The target is the Pseudomonas protein UmuD.

Target sequence: MNIRAPHVYLVAITGESMQGVGIFDGDLAVVDRAIEPIHGHVVVALLNNEPVCKRLCKRGQEVVLLSENPKFPTRYVLEGDELSIWGVITSTVRRHV

Starting nanobody, numbered sequentially like the target: EVQLVESGGGLVRAGGSLRLSCAASLRTLDVAPFISGWFRQDPGKEREFVAAIILWDGSTSYPDSVKGRFTISKDNARNAVYLQMNNLKPEDTAVYYCAVAFLYSPPSRQYDYWGQGTQVTVSS

Predicted complex (target, then binder):
């Protein structure tokens, strides 16, 4: 993994919305902007200018952003919403100290 | 929506000190700001880097022009970043802007959100 490649970015994870796939509060996530986002990828995105981390679900023309925690709502991307996918999360790093 | 508000600017004599604050109005639930920085702009010049802090691990960086005089720090509970400016010189006169980025590319290359700026004036 080359974190200095020009398409590789780092983000700080907060909250619990993705804990079902092992992404926890305080984790460092590696984001690859060269990967085409497709159904099933975990992405970092702007939804109406709000940064989010969700699983991308594409069903035909419908786009849905899923939390991997049943306590958190599904985010539907509706007509008039602005969605910009920043990139695909490929790995996370968790500090224990 | 992410909004940044700077405060703490003003008029101070050379040799004096000021503490700038950058308060973030954030509603992020999944990601946090990764890096925060301070920049300044003299009239008629390009914006100059002043200080940065990587919020994830607390590491800081400064250009030689302010190293040893300026200190950037964070307060996670208040969602705020500070710039302590000591031993101020007339050359430090500028509008100071805070900025944050959620995506960080080592080395840092861009910031996503900027404040409106606060004036710092250092008199002889």
């Amino acid at each position: 993994m080359n974190i200095r490649a020009p398409h590789v970015y780092l983000v700080a994870i907060t909250g619990e919305s993705m804990q079902g796939v092992g992404i926890f509060d305080g984790d460092l996530a590696v984001v690859d902007r060269a990967i085409e986002p497709i159904h099933g990828h975990v992405v970092v995105a702007l939804l109406n200018n709000e940064p989010v981390c969700k699983r991308l679900c594409k069903r035909g023309q419908e786009v849905v952003l899923l939390s991997e925690n049943p306590k958190f709502p599904t985010r539907y991307v509706l007509e008039g919403d602005e969605l910009s996918i920043w990139g695909v999360i490929t790995s996370t790093v968790r500090r224990h100290v | 929506e992410v909004q940044l508000v700077e405060s703490g600017g003003g008029l101070v004599r050379a040799g004096g000190s000021l503490r700038l604050s950058c308060a973030a109005s954030l509603r992020t639930l999944d990601v946090a700001p990764f890096i925060s920085g301070w920049f300044r702009q003299d009239p008629g010049k390009e914006r100059e880097f002043v200080a940065a802090i990587i919020l994830w691990d607390g590491s800081t960086s400064y250009p030689d022009s302010v190293k040893g005089r300026f200190t950037i720090s964070k307060d996670n509970a208040r969602n705020a970043v500070y710039l302590q400016m000591n031993n101020l010189k007339p050359e430090d006169t500028a509008v100071y802007y805070c900025a944050v980025a959620f995506l960080y590319s080592p080395p840092s290359r861009q910031y996503d959100y900027w404040g409106q700026g606060t004036q710092v004036t250092v008199s002889s």

All structures here, and all judgments of whether an edit strengthens, weakens or preserves binding, are computed rather than measured.

What happens when the starting nanobody receives D30G/F34L, both in CDR1?

Prediction: A loss. Binder Asp30 forms a salt bridge with target Lys54, hydrogen-bonds to Ser17 and the Cys53 backbone, and rests against Val52 and Cys53. Glycine keeps only a backbone hydrogen bond to target Thr14, although binder Leu29 picks up contacts with target Val52 and Cys53. Binder Leu34 also reaches less of the target than phenylalanine does, so either edit could be responsible.

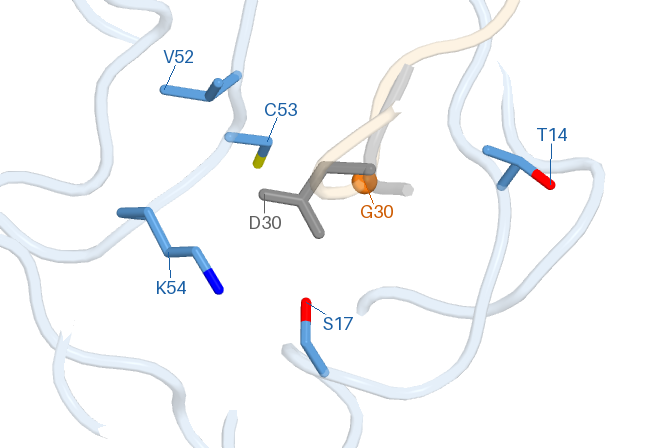
D30G near target Thr14, Ser17, Cys53 and Lys54, with the old side chain gray, the new one orange and target residues blue. Only one of the repeated predictions is pictured each time, with dashes for its possible hydrogen bonds; the text goes by what most predictions agree on, which may be fewer bonds.

How does F34L fare on its own?

Prediction: It is damaging relative to the starting design. Binder Phe34 lies across target strand residues Leu10, Val11, Ala12 and Leu28, whereas leucine meets only Leu10 and Leu28. Both side chains are hydrophobic, so the breadth of the ring probably matters.

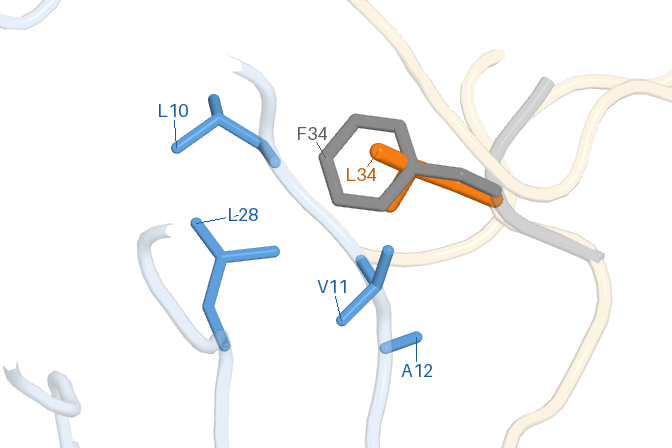
F34L beside target Leu10, Val11, Ala12 and Leu28.

What does D30Q/W56Q do?

Prediction: It brings a large loss, and the nanobody docks differently. Binder Gln30 finds no stable partner. In CDR2, Trp56 originally lies against target Leu28 and Arg95 and hydrogen-bonds to the Gly26 backbone, while Gln56 ends up by target Val11 and Trp86. The effects of the two edits cannot be separated.

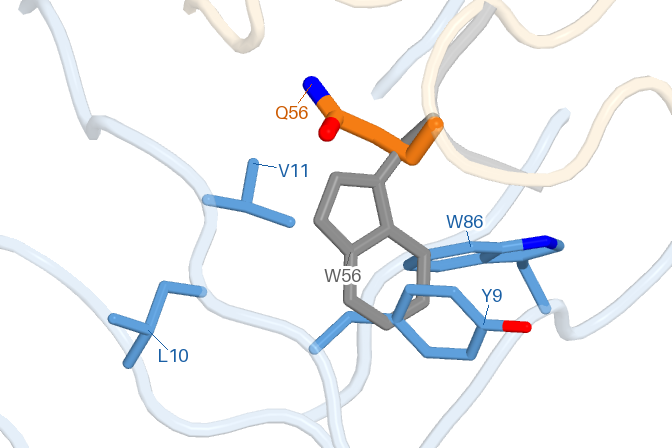
W56Q near target Tyr9, Val11 and Trp86, with the old binder laid onto the new pose.

What follows from A32F, in CDR1?

Prediction: The edit is tolerated, with no clear change, and the starting design remains the running best. Alanine and phenylalanine both make a backbone hydrogen bond with target Ala12 and touch Thr14. A bond between backbones needs no particular side chain, which may explain why the ring makes little difference.

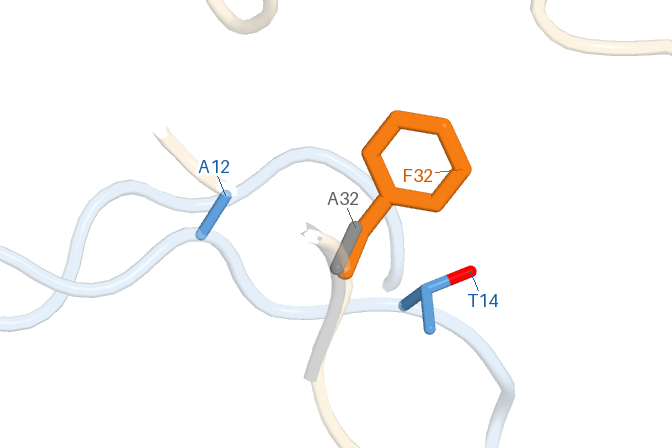
A32F next to target Ala12 and Thr14.

How does D30F/D57E compare with the running best?

Prediction: It is strongly damaging. Binder Phe30 spreads over target Ser17, Val52, Cys53, Lys54 and Phe72, but cannot supply aspartate's salt bridge or side-chain hydrogen bonds. Binder residue 57, in CDR2, only grazes target Arg95 in either form. Packing seems a poor substitute for the polar contacts, though D57E may contribute.

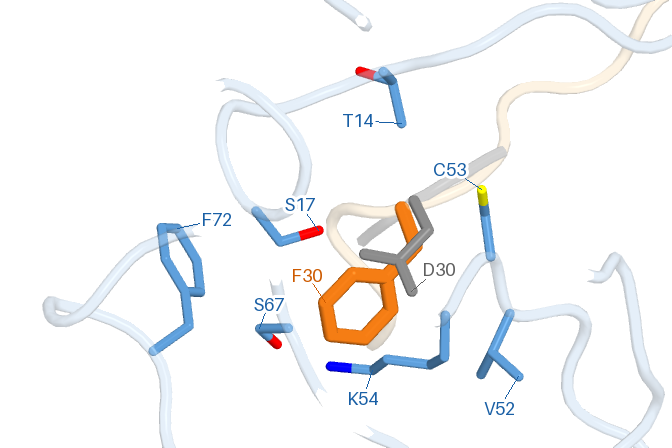
D30F among target Ser17, Val52, Cys53, Lys54 and Phe72.

What is the effect of L103V, in CDR3?

Prediction: This mutant shows a loss. Binder Leu103 sits on a hydrophobic patch formed by target Tyr9, Val11 and Trp86. The shorter valine no longer reaches Val11, and neighbouring binder Phe102 loses touch with target Trp86. The patch appears to reward reach as well as hydrophobicity.

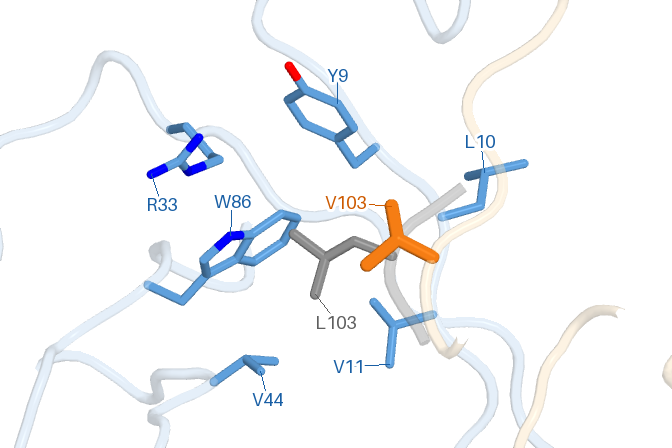
L103V by target Tyr9, Val11, Val44 and Trp86.

What comes of the CDR1 pair R27H/D30W?

Prediction: A large loss. In the running best, binder Arg27 only brushes target Glu50, while Asp30 holds its polar network around target Ser17, Cys53 and Lys54. The mutant cannot be placed reliably on the target, so its contacts are unknown. Replacing a small acid with a bulky ring is a plausible cause, but is not tested alone.

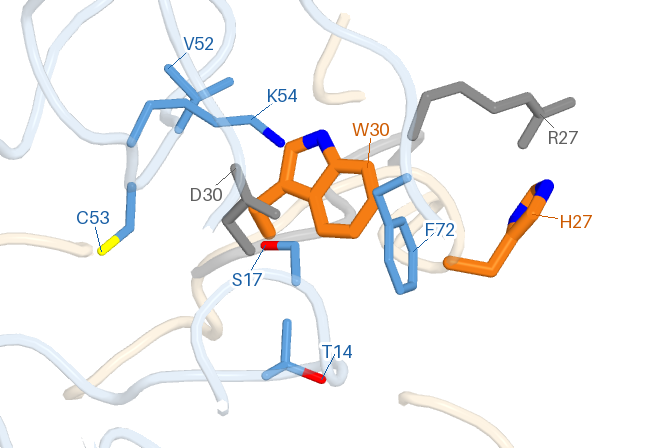
R27H/D30W with target Thr14, Ser17, Cys53, Lys54 and Phe72.

How does the nanobody respond to V31T, also in CDR1?

Prediction: The edit is severely damaging. Binder Val31 rests on target Pro51, and with threonine no dependable docking emerges. Threonine has nearly the shape of valine but trades a methyl for a hydroxyl, which suggests that this spot needs a nonpolar side chain.

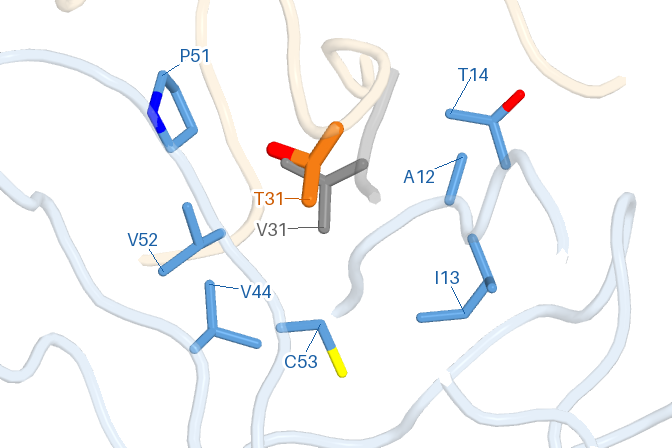
V31T laid onto the earlier design's pose, near target Ile13, Val44, Pro51 and Cys53.

What does L103F do in CDR3?

Prediction: It is advantageous, and this mutant becomes the running best. Binder Phe103 keeps leucine's contacts with target Tyr9, Val11 and Trp86 and extends to Val44, Leu46 and Pro51. The ring probably fills the hydrophobic patch more completely, which fits the order of valine, then leucine, then phenylalanine.

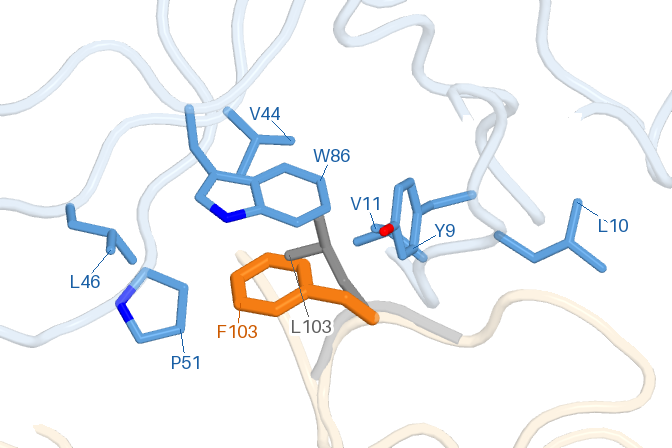
L103F among target Tyr9, Val11, Val44, Leu46, Pro51 and Trp86.

With Phe103 carried forward, how does F103T/Y104T fare?

Prediction: The result is a loss. Binder Thr103 gains a hydrogen bond to the target Leu10 backbone but gives up Val11, Val44, Leu46 and Pro51. Binder Tyr104 lies against target Leu10 and pairs with its backbone, whereas Thr104 hardly meets the target. Either missing ring could account for the outcome.

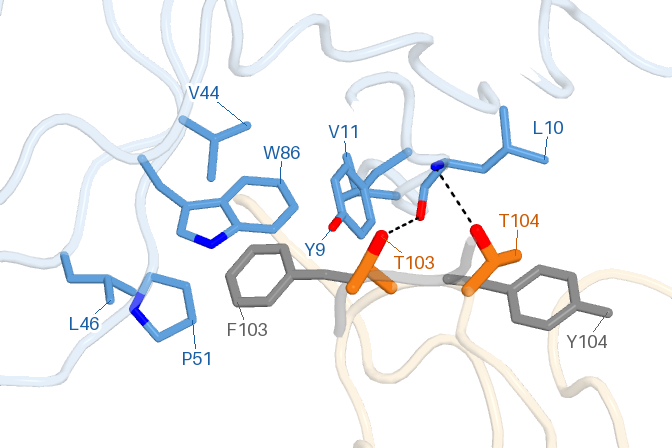
F103T/Y104T near target Tyr9, Leu10, Val11 and Trp86.

What happens with D30M/F34Y?

Prediction: The pair is strongly damaging. Binder Met30 touches target Val52 and Lys54, but has no charge for the salt bridge and loses the hydrogen bonds to Ser17 and Cys53. Binder Tyr34 retains only target Leu28, perhaps because its hydroxyl suits the nonpolar Leu10, Val11 and Ala12 stretch poorly. Both edits may contribute.

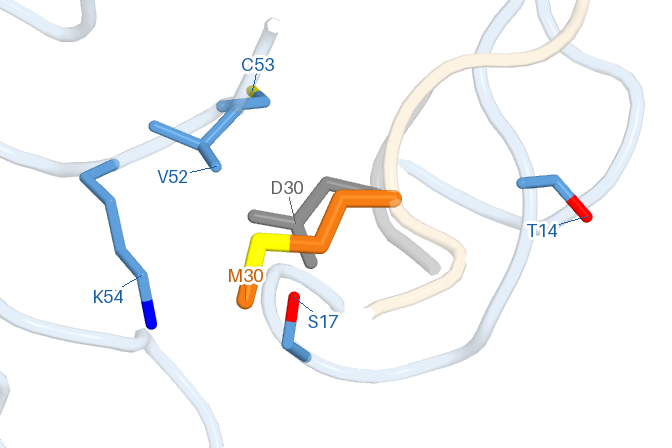
D30M beside target Ser17, Val52, Cys53 and Lys54.

And what of D30K alone?

Prediction: A large loss follows. Binder Lys30 keeps the backbone bond to target Thr14 and a contact with Val52, but the links to Ser17, Cys53 and Lys54 disappear. A positive charge near target Lys54 probably adds repulsion. Because this edit stands alone, it shows that position 30 matters in its own right.

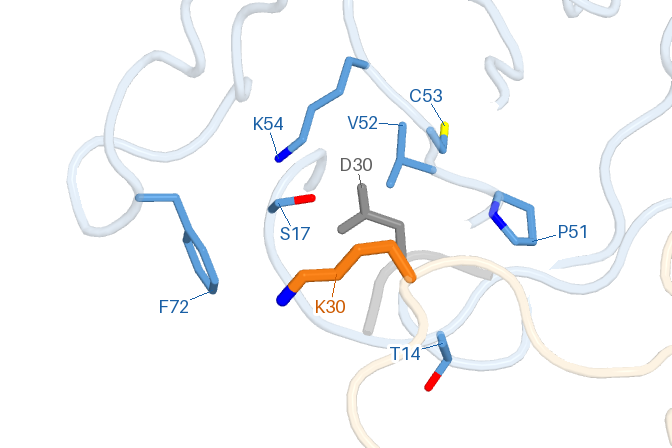
D30K near target Thr14, Ser17, Val52 and Lys54.

How does V31I/Y104W compare with the running best?

Prediction: It is a gain, and both edits join Phe103 in the new running best. Binder Ile31 touches target Val11 and Pro51, as valine does in the previous running best, but drops Val52. Binder Trp104 keeps the backbone hydrogen bond with target Leu10 without tyrosine's packing there. Elsewhere, binder Trp56 gains target Val93 and binder Phe34 loses target Ala12. These contacts do not clearly explain the gain, and neither edit can be credited alone.

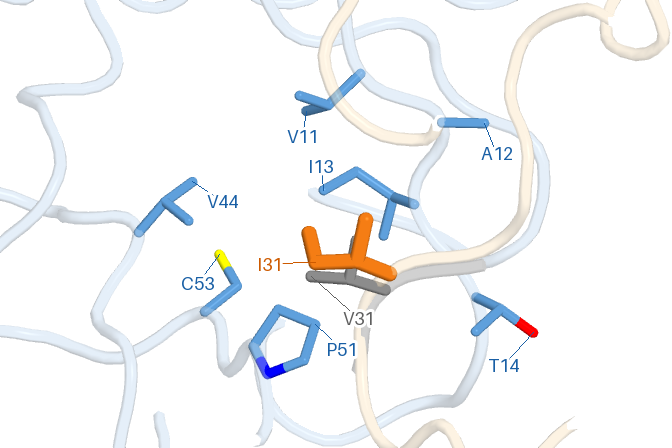
V31I among target Val11, Ile13, Val44 and Pro51.

On this background, what does D30G/A32D do?

Prediction: It is heavily damaging. Glycine again removes all the side-chain contacts of binder Asp30. Binder Asp32 keeps its backbone bond with target Ala12 and adds a hydrogen bond to Thr14, but forms no bridge to Lys54. An acid two positions along apparently cannot stand in for the original.

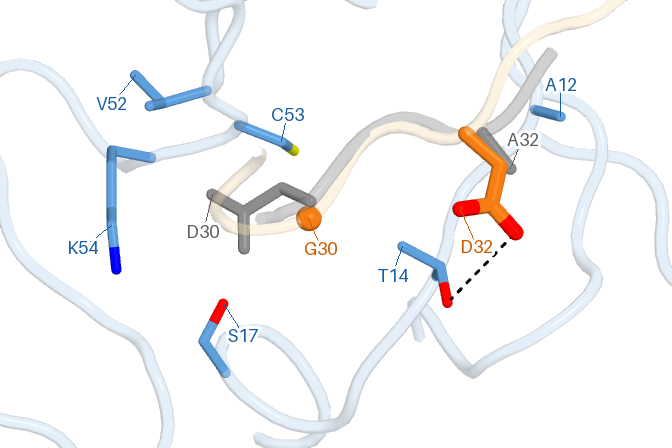
D30G/A32D with target Ala12, Thr14, Ser17 and Lys54.

What is the outcome of S105R, in CDR3?

Prediction: The mutant suffers a large loss. Binder Ser105 sits against target Tyr9. Arginine keeps that contact, touches target Pro6 and hydrogen-bonds to its backbone, while binder Pro107 loses target Arg4 and binder Trp56 loses target Asp27. The contacts do not readily explain so large an effect, though a long side chain may be hard to accommodate here.

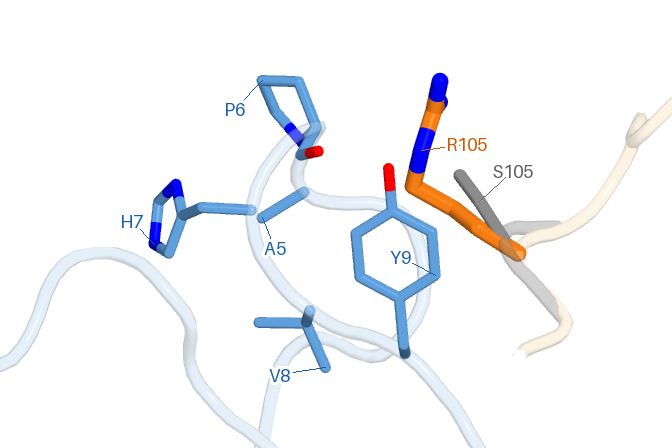
S105R beside target Pro6, His7, Val8 and Tyr9.

How does the CDR1 pair D30S/P33K fare?

Prediction: It is strongly damaging. Binder Ser30 preserves the hydrogen bonds to the target Thr14 and Cys53 backbones, but not the bond to Ser17 or the salt bridge with Lys54. Binder residue 33 only skims target Ala12 either way. The missing charge is a likely cause, although removing proline could also loosen the loop.

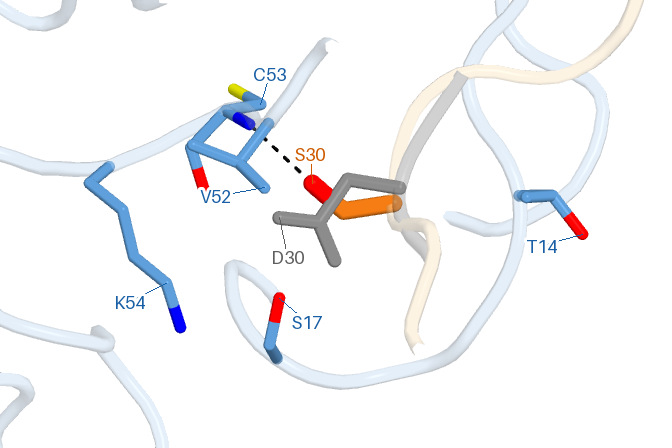
D30S near target Thr14, Ser17, Cys53 and Lys54.

What results from P33M/S105I?

Prediction: A large loss. Binder Met33 has no lasting contact with the target, and Ile105 meets target Tyr9 just as serine does. Farther away, binder Trp56 loses target Val93 and its hydrogen bond to Gly26, and binder Ile31 loses target Val11. A more flexible CDR1 or extra bulk at 105 could be shifting the interface.

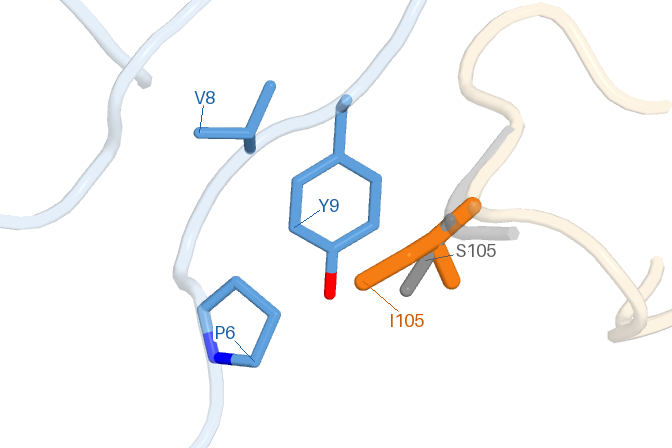
S105I by target Pro6, Val8 and Tyr9.

What does R27Q/S105L do?

Prediction: This pair is severely damaging. In the running best, binder Arg27 forms a salt bridge with target Glu50, which neutral glutamine reduces to simple contact. Binder Leu105 touches target Pro6 as well as Tyr9. The outcome fits a preference for a small residue at 105, but the lost salt bridge may matter too.

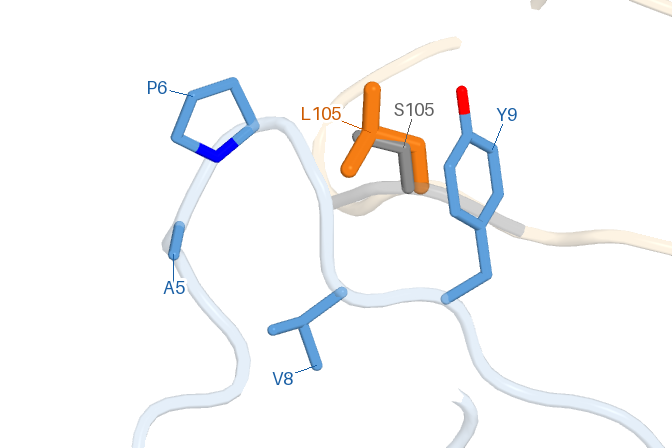
S105L near target Ala5, Pro6, Val8 and Tyr9.

The best design overall carries V31I/L103F/Y104W. It is a large predicted gain over the starting nanobody, and its interface is modelled with confidence.

Final sequence: EVQLVESGGGLVRAGGSLRLSCAASLRTLDIAPFISGWFRQDPGKEREFVAAIILWDGSTSYPDSVKGRFTISKDNARNAVYLQMNNLKPEDTAVYYCAVAFFWSPPSRQYDYWGQGTQVTVSS

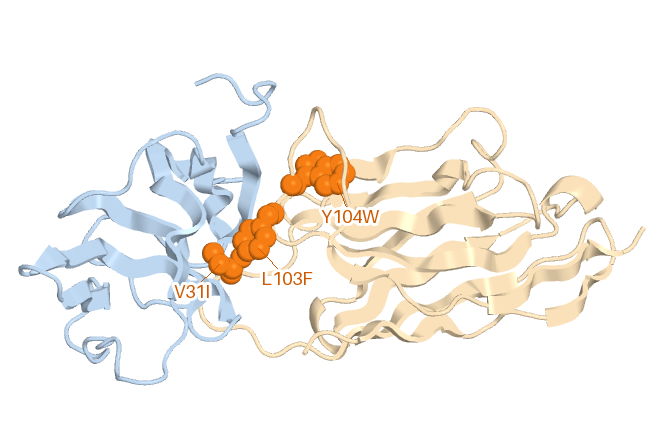
The whole final complex, with the target pale blue, the binder pale orange and the side chains changed by V31I/L103F/Y104W as orange spheres.

For this site on UmuD, the predictions favor a polar anchor combined with broad hydrophobic coverage. The anchor is binder Asp30, whose short acidic side chain engages target Ser17, Cys53 and Lys54. The coverage comes from binder Phe103 in the patch around target Val11, Val44, Leu46, Pro51 and Trp86, from binder Phe34 over target Leu10, Val11 and Leu28, and from a nonpolar residue at binder position 31 against target Pro51. Ile31 and Trp104 are favored as a pair.

Binder positions 32 and 104 hydrogen-bond through their backbones to target Ala12 and Leu10, and position 32 accepts either alanine or phenylalanine. Binder Trp56, Arg27 and Pro33 seem worth keeping, though each is changed only alongside another edit.

The predictions argue against replacing Asp30, putting a polar group at 31, shrinking the side chains at 34 or 103, and exchanging the small Ser105 for a bulky residue, even one that touches more of the target.